# Fitting a nanobody to an EfeO-type cupredoxin-like domain

A leucine flanked by glycines sits in a surface loop of our target, an EfeO-type cupredoxin-like domain-containing protein from the Terrabacteria group. That loop, the strands beside it and another short loop make up the site for a 113-residue nanobody.

Target sequence: MSPAQRVPLRAAATAGCAVLVLASCTNTQASINRRPQGGTATASAVDGLQQIIVKTGDTYRFDPATIIVHPGRVRVVLINTGKGAPHNWTLRGDAIGLGTPLASSGQTKTATFDAPAPGHYTVVCTIHEKQGQTGQLVVLKN

Starting nanobody: QVQLQESGGGLVQPGGSLRLSCAASGTFFSEGQLGWYRQAPGKERELVASIYGDGDTQYAESVEGRFTISRDNVKNTLYLQMNSLKPEDTAMYYCRDFFTRSWGQGTQVTVSS

Computed backbone of the complex, before any changes:
Amino acid sequence: MSPAQRVPLRAAATAGCAVLVLASCTNTQASINRRPQGGTATASAVDGLQQIIVKTGDTYRFDPATIIVHPGRVRVVLINTGKGAPHNWTLRGDAIGLGTPLASSGQTKTATFDAPAPGHYTVVCTIHEKQGQTGQLVVLKN
Amino acid sequence: QVQLQESGGGLVQPGGSLRLSCAASGTFFSEGQLGWYRQAPGKERELVASIYGDGDTQYAESVEGRFTISRDNVKNTLYLQMNSLKPEDTAMYYCRDFFTRSWGQGTQVTVSS
Repeated sequence: MSPAQRVPLRAAATAGCAVLVLASCTNTQASINRRPQGGTATASAVDGLQQIIVKTGDTYRFDPATIIVHPGRVRVVLINTGKGAPHNWTLRGDAIGLGTPLASSGQTKTATFDAPAPGHYTVVCTIHEKQGQTGQLVVLKN
Repeated sequence: QVQLQESGGGLVQPGGSLRLSCAASGTFFSEGQLGWYRQAPGKERELVASIYGDGDTQYAESVEGRFTISRDNVKNTLYLQMNSLKPEDTAMYYCRDFFTRSWGQGTQVTVSS
């Protein structure tokens, strides 16, 4: 559960009382679950390219699991926040080897590439696919 | 629009060595991943080795310890040193620039006893 500290449009600034986890799961106390497993993110522009930060770790999942980009240059920044196994971020398909190197516990590794043709591409950790460490890259038409 | 040209393939006896080269028409992106693939008759292309912008390398299990990938950014060339060659290493070898997703035309390696 990867919440953002997003306040609704009508949010009143209420000092000090928003820290509580509120009724019915999460939302009356501001969700702490901004980046749920299976979450989706779009890139930010950094240094003239589309950059997306992906966290991973001991749950053997990508956060976000789905990345949406436009045509052009892409940089994926993989951060292993776990204390155990290494992980990588790798595209499947005819070029299965495109991705990051393995990032050990606490490491950050990058993959920089021109986005492939518009479509949907499976992402895996090459050593943990069987444990469900998968995601998706979505390349928009424009 | 990087064009890639492999060379250095040929016929070699088992246990022999070859050094493949891949020359680029342009400059390799320094942060970019480069790699070697191979395709045996009737098989899918498979990744043999990768080298990353930070110098990390990765190898297919079947070639680890026998093959060494390297790059020369001054000459804008990617290399694959292949030692202790086996008949199962027979394939067309392709280099790839992952940044541009460009492929070379391939160079044949044949290991025949």

All structures here are models, so every effect on binding is a prediction rather than a measurement. Residues are numbered sequentially along each chain, not by an antibody scheme. Each variant is built on and compared with the baseline, meaning the best design so far.

## Y52T/F98V

The nanobody's Tyr52, in CDR2, rests on the target's Thr100 and Pro101, while its Phe98, in CDR3, lies against the target's Gly97 and Leu98. If Y52T/F98V is applied, predicted binding drops sharply.

The model finds no reliable placement for this variant. Both substitutions trade a broad ring for a short, branched side chain that may not reach the loop, but their effects cannot be separated.

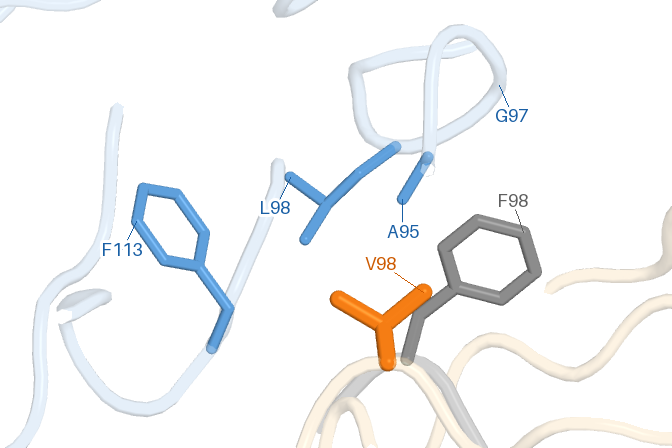
F98V near target Ala95, Gly97, Leu98 and Phe113, overlaid on the baseline pose, with the old side chain gray, the new one orange and target residues blue. Throughout, dashed lines are the polar contacts of just the one model drawn; a bond that most other predictions lack is treated as absent in the text.

## E31R/F98L

Glu31 in CDR1 forms a salt bridge with the target's Arg75. Here it becomes arginine, while the nanobody's Phe98, over target Gly97 and Leu98, becomes leucine. The E31R/F98L variant is predicted to be a much weaker binder than the baseline.

No convincing complex emerges. Putting a positive charge opposite Arg75 is a plausible cause, though this pair alone cannot establish it.

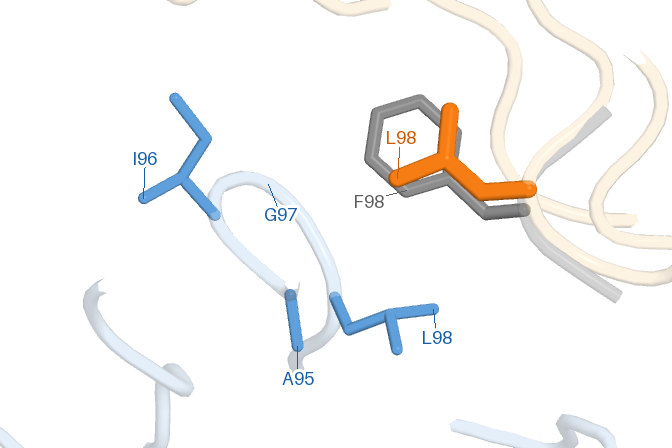
F98L beside target Ala95, Ile96, Gly97 and Leu98.

## Y52E

This substitution changes only the nanobody's Tyr52, the ring covering target Thr100 and Pro101. Computed affinity following Y52E decreases steeply from the baseline.

The binding pose becomes uncertain. Aromatic rings stack well against proline, and a flexible, charged glutamate is probably a poor stand-in for that flat surface.

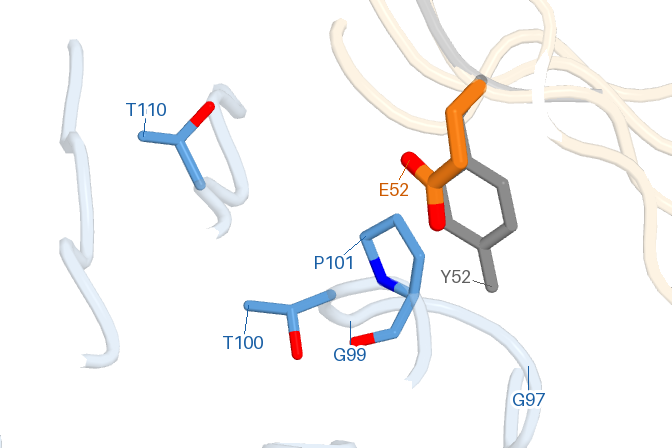
Y52E overlaid on the baseline pose, near target Gly99, Thr100 and Pro101.

## Q33K

Gln33 in CDR1 hydrogen-bonds to the backbone of the target's Gly97 and Gly99. Of the baseline and the Q33K variant, the better predicted binder is the baseline, by a wide margin.

The model cannot settle on a pose with lysine. Glutamine's amide both donates and accepts hydrogen bonds, which suits the accessible backbone of a glycine-rich loop. Lysine only donates, and it brings a charge that may be costly to bury.

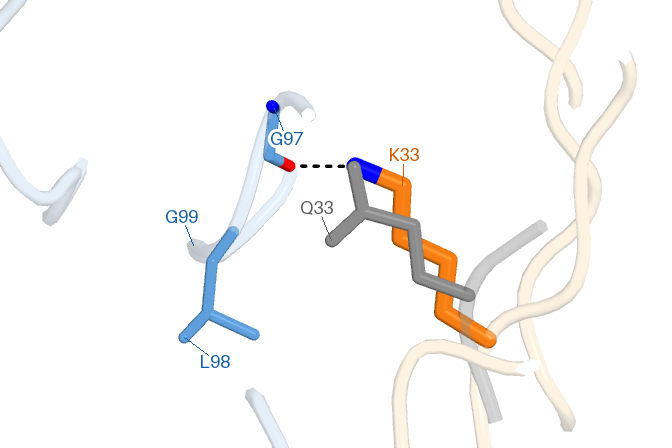
Q33K beside target Gly97, Leu98 and Gly99.

## Y52N

Asparagine, small and neutral, now replaces the nanobody's Tyr52 over target Thr100 and Pro101. Per the model, binding after Y52N moves far below the baseline.

Again there is no trustworthy pose. Glutamate's charge therefore seems not to be the whole story, since both replacements lack the ring.

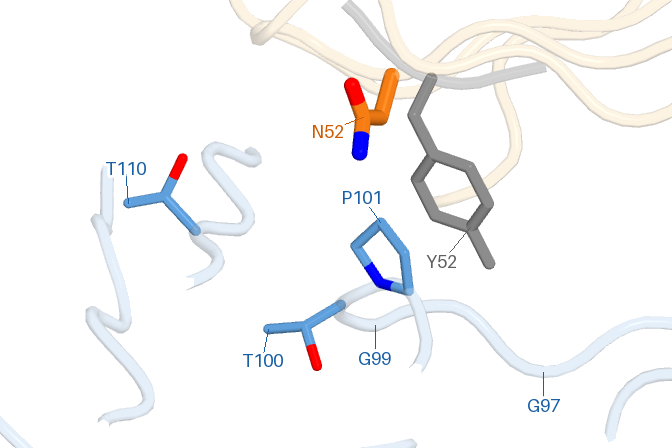
Y52N near target Gly97, Gly99, Thr100 and Pro101.

## D56S/R101Q

Asp56 in CDR2 touches the target's Pro101 and forms a salt bridge with its Lys109. The nanobody's Arg101, in CDR3, hydrogen-bonds to the backbone of target Asp114 and Ala115 and lies against Asp114 and Pro116. With D56S/R101Q applied, predicted binding goes up, and this variant becomes the baseline.

Ser56 only grazes the target's Pro101, while Gln101 keeps the hydrogen bond to the Asp114 backbone. Elsewhere, the nanobody's Arg96 gains a hydrogen bond to the backbone of target Ile96, and Glu31 loses its salt bridge with Arg75. These contacts do not readily explain the gain, and neither substitution can claim it alone.

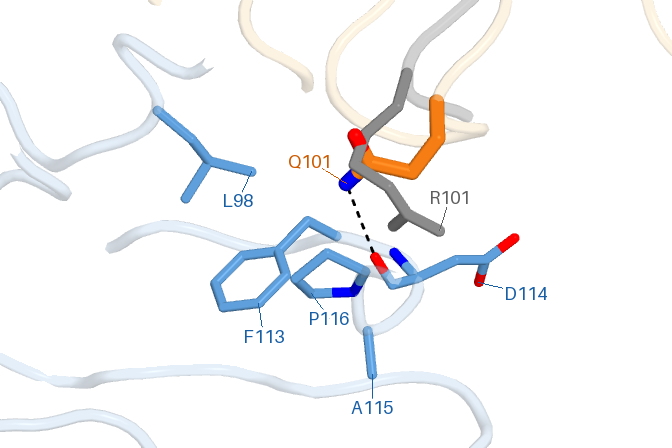
R101Q among target Phe113, Asp114, Ala115 and Pro116.

## Y52G

In the new baseline, the nanobody's Tyr52 still covers target Thr100 and Pro101. The Y52G variant is expected to bind far more weakly.

It has no dependable pose. Glycine removes the side chain altogether, probably leaving the proline uncovered and loosening CDR2.

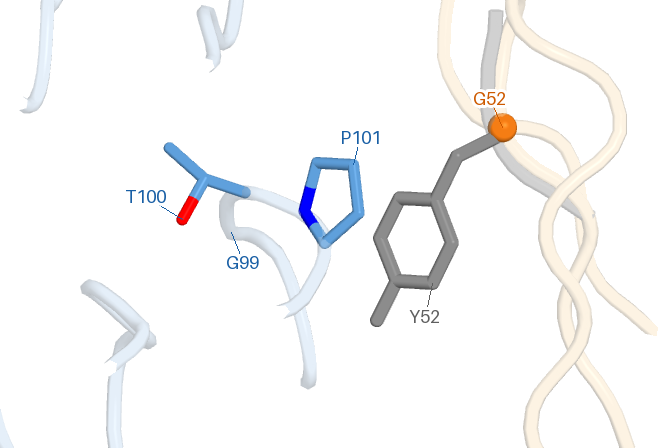
Y52G overlaid on the baseline pose, facing target Gly99, Thr100 and Pro101.

## Y52E alongside Ser56 and Gln101

Glutamate again replaces the tyrosine on target Thr100 and Pro101, this time without the nanobody's acidic Asp56 nearby. Relative to the baseline, modelled affinity following Y52E falls a long way.

The pose is once more unresolved. Removing a neighboring negative charge does not rescue glutamate, which again points to the missing ring.

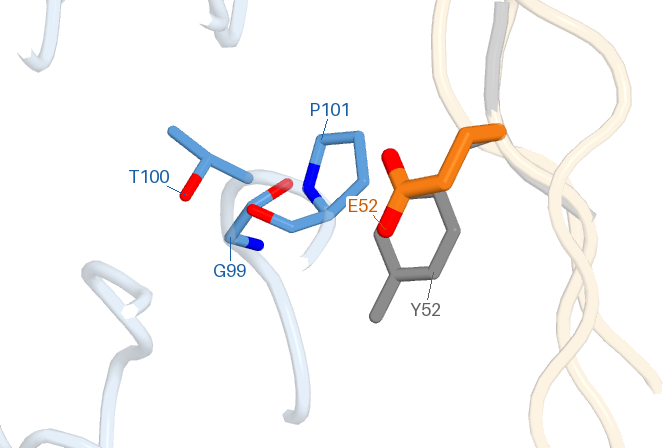
Y52E overlaid on the baseline pose, beside target Gly99, Thr100 and Pro101.

## F98L

The nanobody's Phe98, which contacts target Gly97 and Leu98, becomes leucine with no accompanying substitution. Between the baseline and the F98L variant, the model favors the variant, so F98L is carried forward.

The new leucine packs against the target's Leu98 but no longer against Gly97, and Arg96 loses its hydrogen bond to target Ile96. A smaller, more flexible hydrophobic group may simply fit better here. The result also casts suspicion on E31R in the earlier pair, although the background was different.

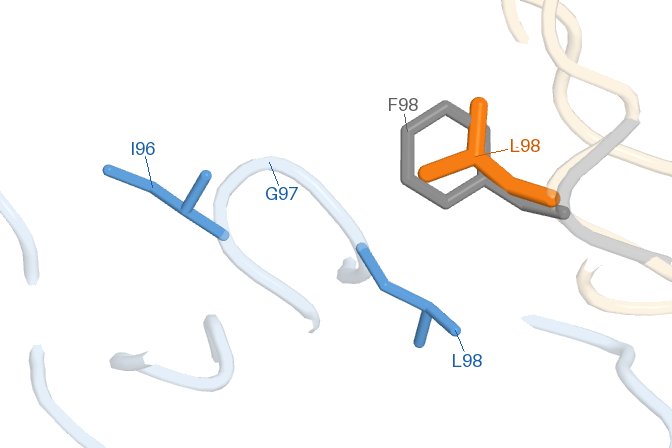
F98L next to target Ile96, Gly97 and Leu98.

## D54T/R96N

Asp54 in CDR2 forms a salt bridge with the target's Lys109, and Arg96 in CDR3 lightly brushes target Asp94, Ala95 and Ile96. In the model, binding after D54T/R96N moves sharply downward from the baseline.

The nanobody cannot be placed with confidence. With Asp56 already gone, D54T removes the remaining acidic partner of Lys109. That could account for the loss, but Arg96 may also help shape CDR3.

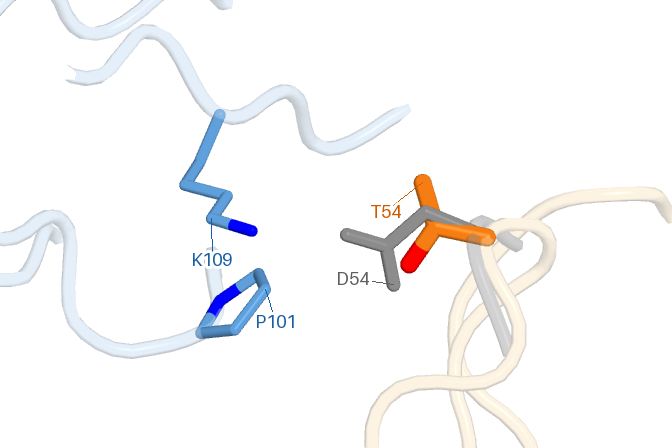
D54T overlaid on the baseline pose, near target Pro101 and Lys109.

## F29H

Phe29 in CDR1 leans on the target's Thr112. If it is changed to histidine, predicted binding goes up, and F29H joins the baseline.

His29 makes no lasting contact with the target, but nearby Glu31 gains a hydrogen bond to Thr112. The benefit may be indirect, with a smaller, more polar ring letting the glutamate approach the threonine.

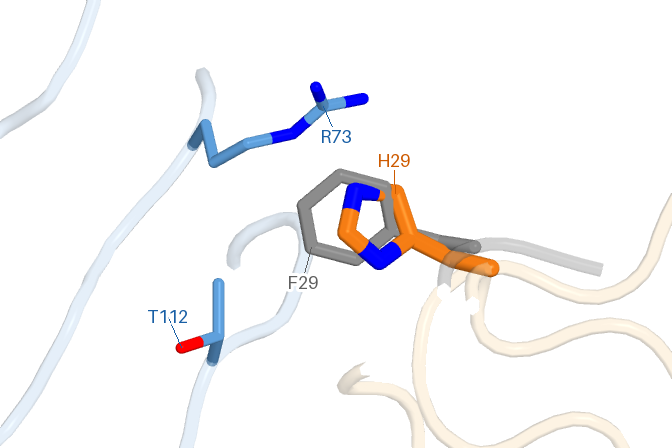
F29H near target Arg73 and Thr112.

## G32P

Gly32 has no persistent target contact and sits in CDR1 between Glu31 and Gln33, which both do. The G32P variant is computed to be a much weaker binder than the baseline.

Pro32 does not engage the target either, so direct contacts offer no explanation. Proline restricts the backbone and may prevent a conformation that positions its neighbors.

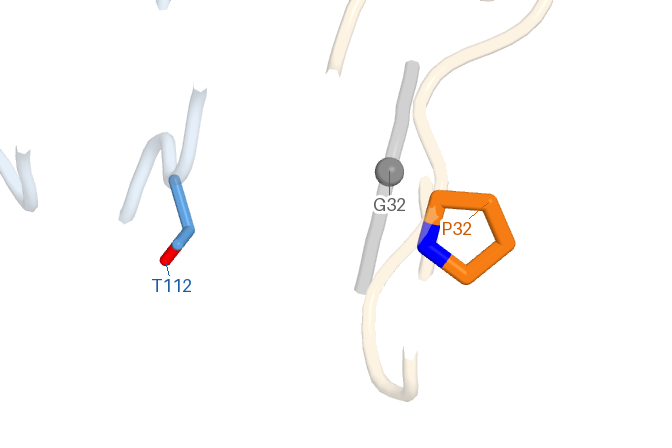
G32P with target Thr112.

## F99P

Phe99 in CDR3 packs against the target's Arg73, Thr112 and Phe113, and its backbone hydrogen-bonds to that of Asp114. Predicted affinity following F99P decreases relative to the baseline.

Pro99 keeps the backbone bond and the contact with Phe113, but loses Arg73 and Thr112. The salt bridge from Glu31 to Arg75, which has reappeared in the baseline, also goes. New packing by the nanobody's Asp54 on target Pro101, and by its Leu98 on target Gly97, apparently cannot make up for a ring that spans the strands.

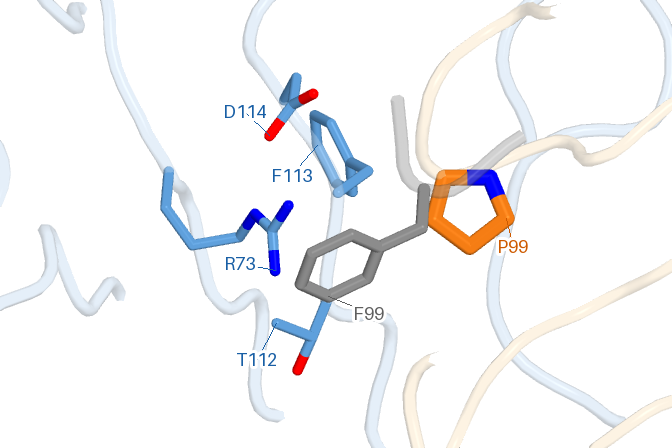
F99P against target Arg73, Thr112, Phe113 and Asp114.

## Q101E

The nanobody's Gln101 hydrogen-bonds to the backbone of target Asp114 and rests on Pro116. Of the baseline and the Q101E variant, the baseline is by far the better binder in the model.

No credible pose remains. Glutamate has nearly the same shape, but its side chain cannot donate a hydrogen bond and brings negative charge close to Asp114. Arginine and glutamine, which both support a pose, avoid those problems.

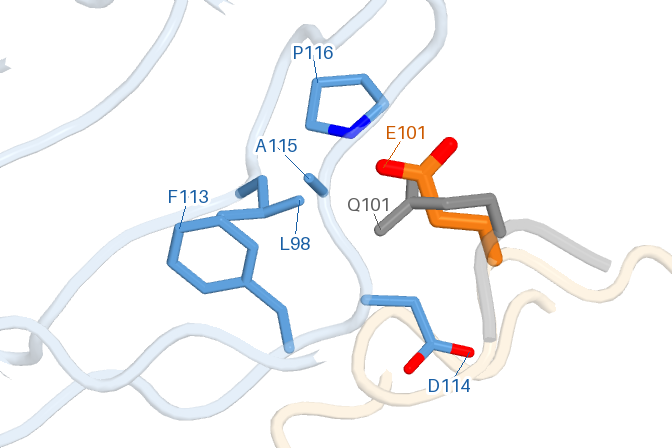
Q101E near target Phe113, Asp114, Ala115 and Pro116.

## L98F

The nanobody's Leu98 packs against the target's own Leu98, and this substitution restores the starting phenylalanine. Per the model, binding after L98F moves downward from the baseline.

The ring regains contact with target Gly97, yet the design fares worse. The preference for leucine thus holds with His29 present, suggesting that fit matters more here than the amount of surface touched.

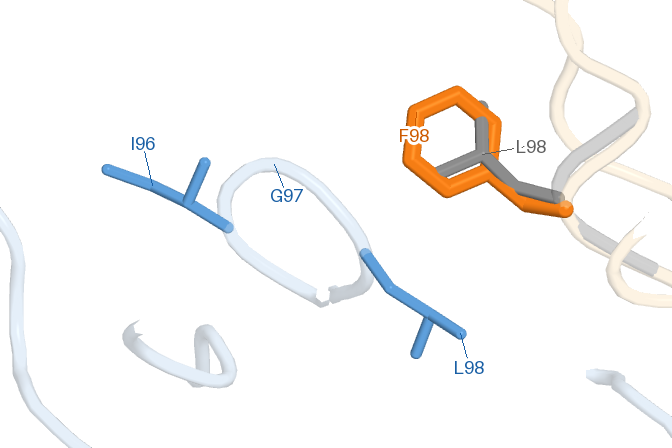
L98F beside target Ile96, Gly97 and Leu98, with the baseline overlaid on the variant's pose.

## E31W/R96V

The nanobody's Glu31 pairs with target Arg75 and hydrogen-bonds to Thr112, while its Arg96 just skims target Ala95 and Ile96. If E31W/R96V is applied, expected binding goes down steeply.

The model gives no firm pose. Tryptophan cannot reproduce the salt bridge and may crowd the strand surface. Arg96 changes too, however, so the cause remains ambiguous.

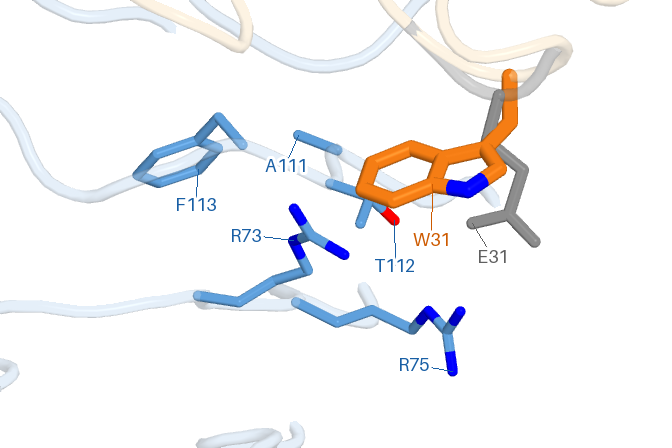
E31W overlaid on the baseline pose, near target Arg73, Arg75 and Thr112.

## Y52I

Isoleucine puts a hydrophobic, branched side chain where the nanobody's Tyr52 meets target Thr100 and Pro101. The Y52I variant is predicted to bind much more weakly than the baseline.

It too lacks a well-defined pose. Hydrophobicity alone seems insufficient, and the flat aromatic face is the likeliest missing feature.

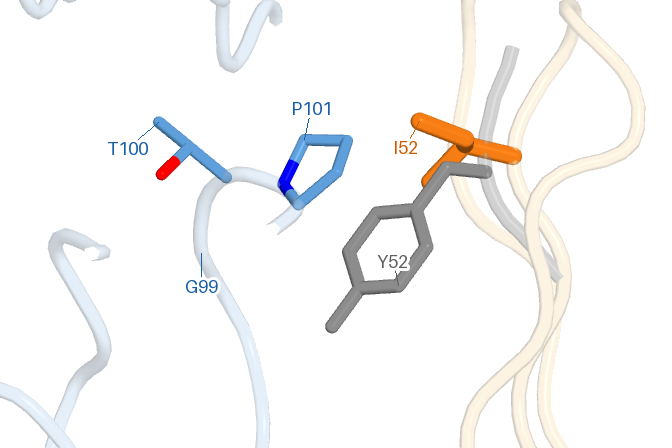
Y52I overlaid on the baseline pose, by target Gly99, Thr100 and Pro101.

## The resulting design

The best design carries F29H/D56S/F98L/R101Q. It has a confidently modelled interface and is predicted to bind far better than the starting nanobody.

Final sequence: QVQLQESGGGLVQPGGSLRLSCAASGTFHSEGQLGWYRQAPGKERELVASIYGDGSTQYAESVEGRFTISRDNVKNTLYLQMNSLKPEDTAMYYCRDLFTQSWGQGTQVTVSS

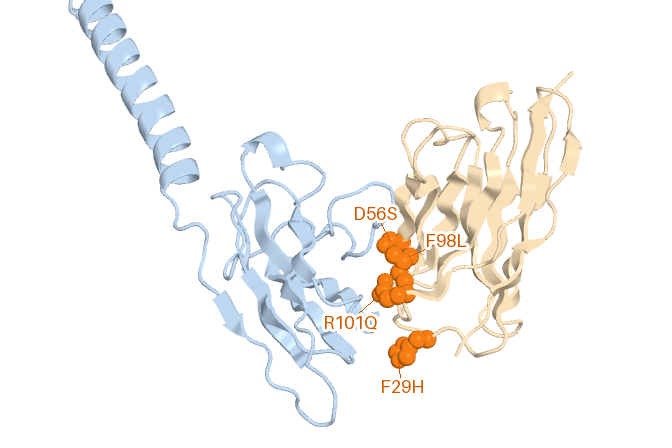
The final complex, with the target pale blue, the nanobody pale orange and the side chains that differ from the start as orange spheres.

## What this target wants from a binder

Along the target's glycine-rich loop, the predictions favor tyrosine at nanobody position 52 to cover Thr100 and Pro101, glutamine at 33 to bond with the backbone, and leucine over phenylalanine at 98. Framework Tyr37 also bonds to this loop, at the Ile96 backbone, but is never varied.

Across the strands, they favor phenylalanine at 99, spanning target Arg73, Thr112 and Phe113. Acidic side chains at 31 and 54 complement the target's Arg75 and Lys109, though both positions are only changed in pairs. Histidine is preferred to phenylalanine at 29, and glutamine at 101 suits the Asp114 backbone. Its benefit cannot be separated from that of serine at 56.

The models argue against non-aromatic residues at 52, lysine at 33, proline at 32 or 99, and glutamate at 101. More tentatively, they favor keeping Arg96, since both variants that replace it fare badly, each with another substitution alongside.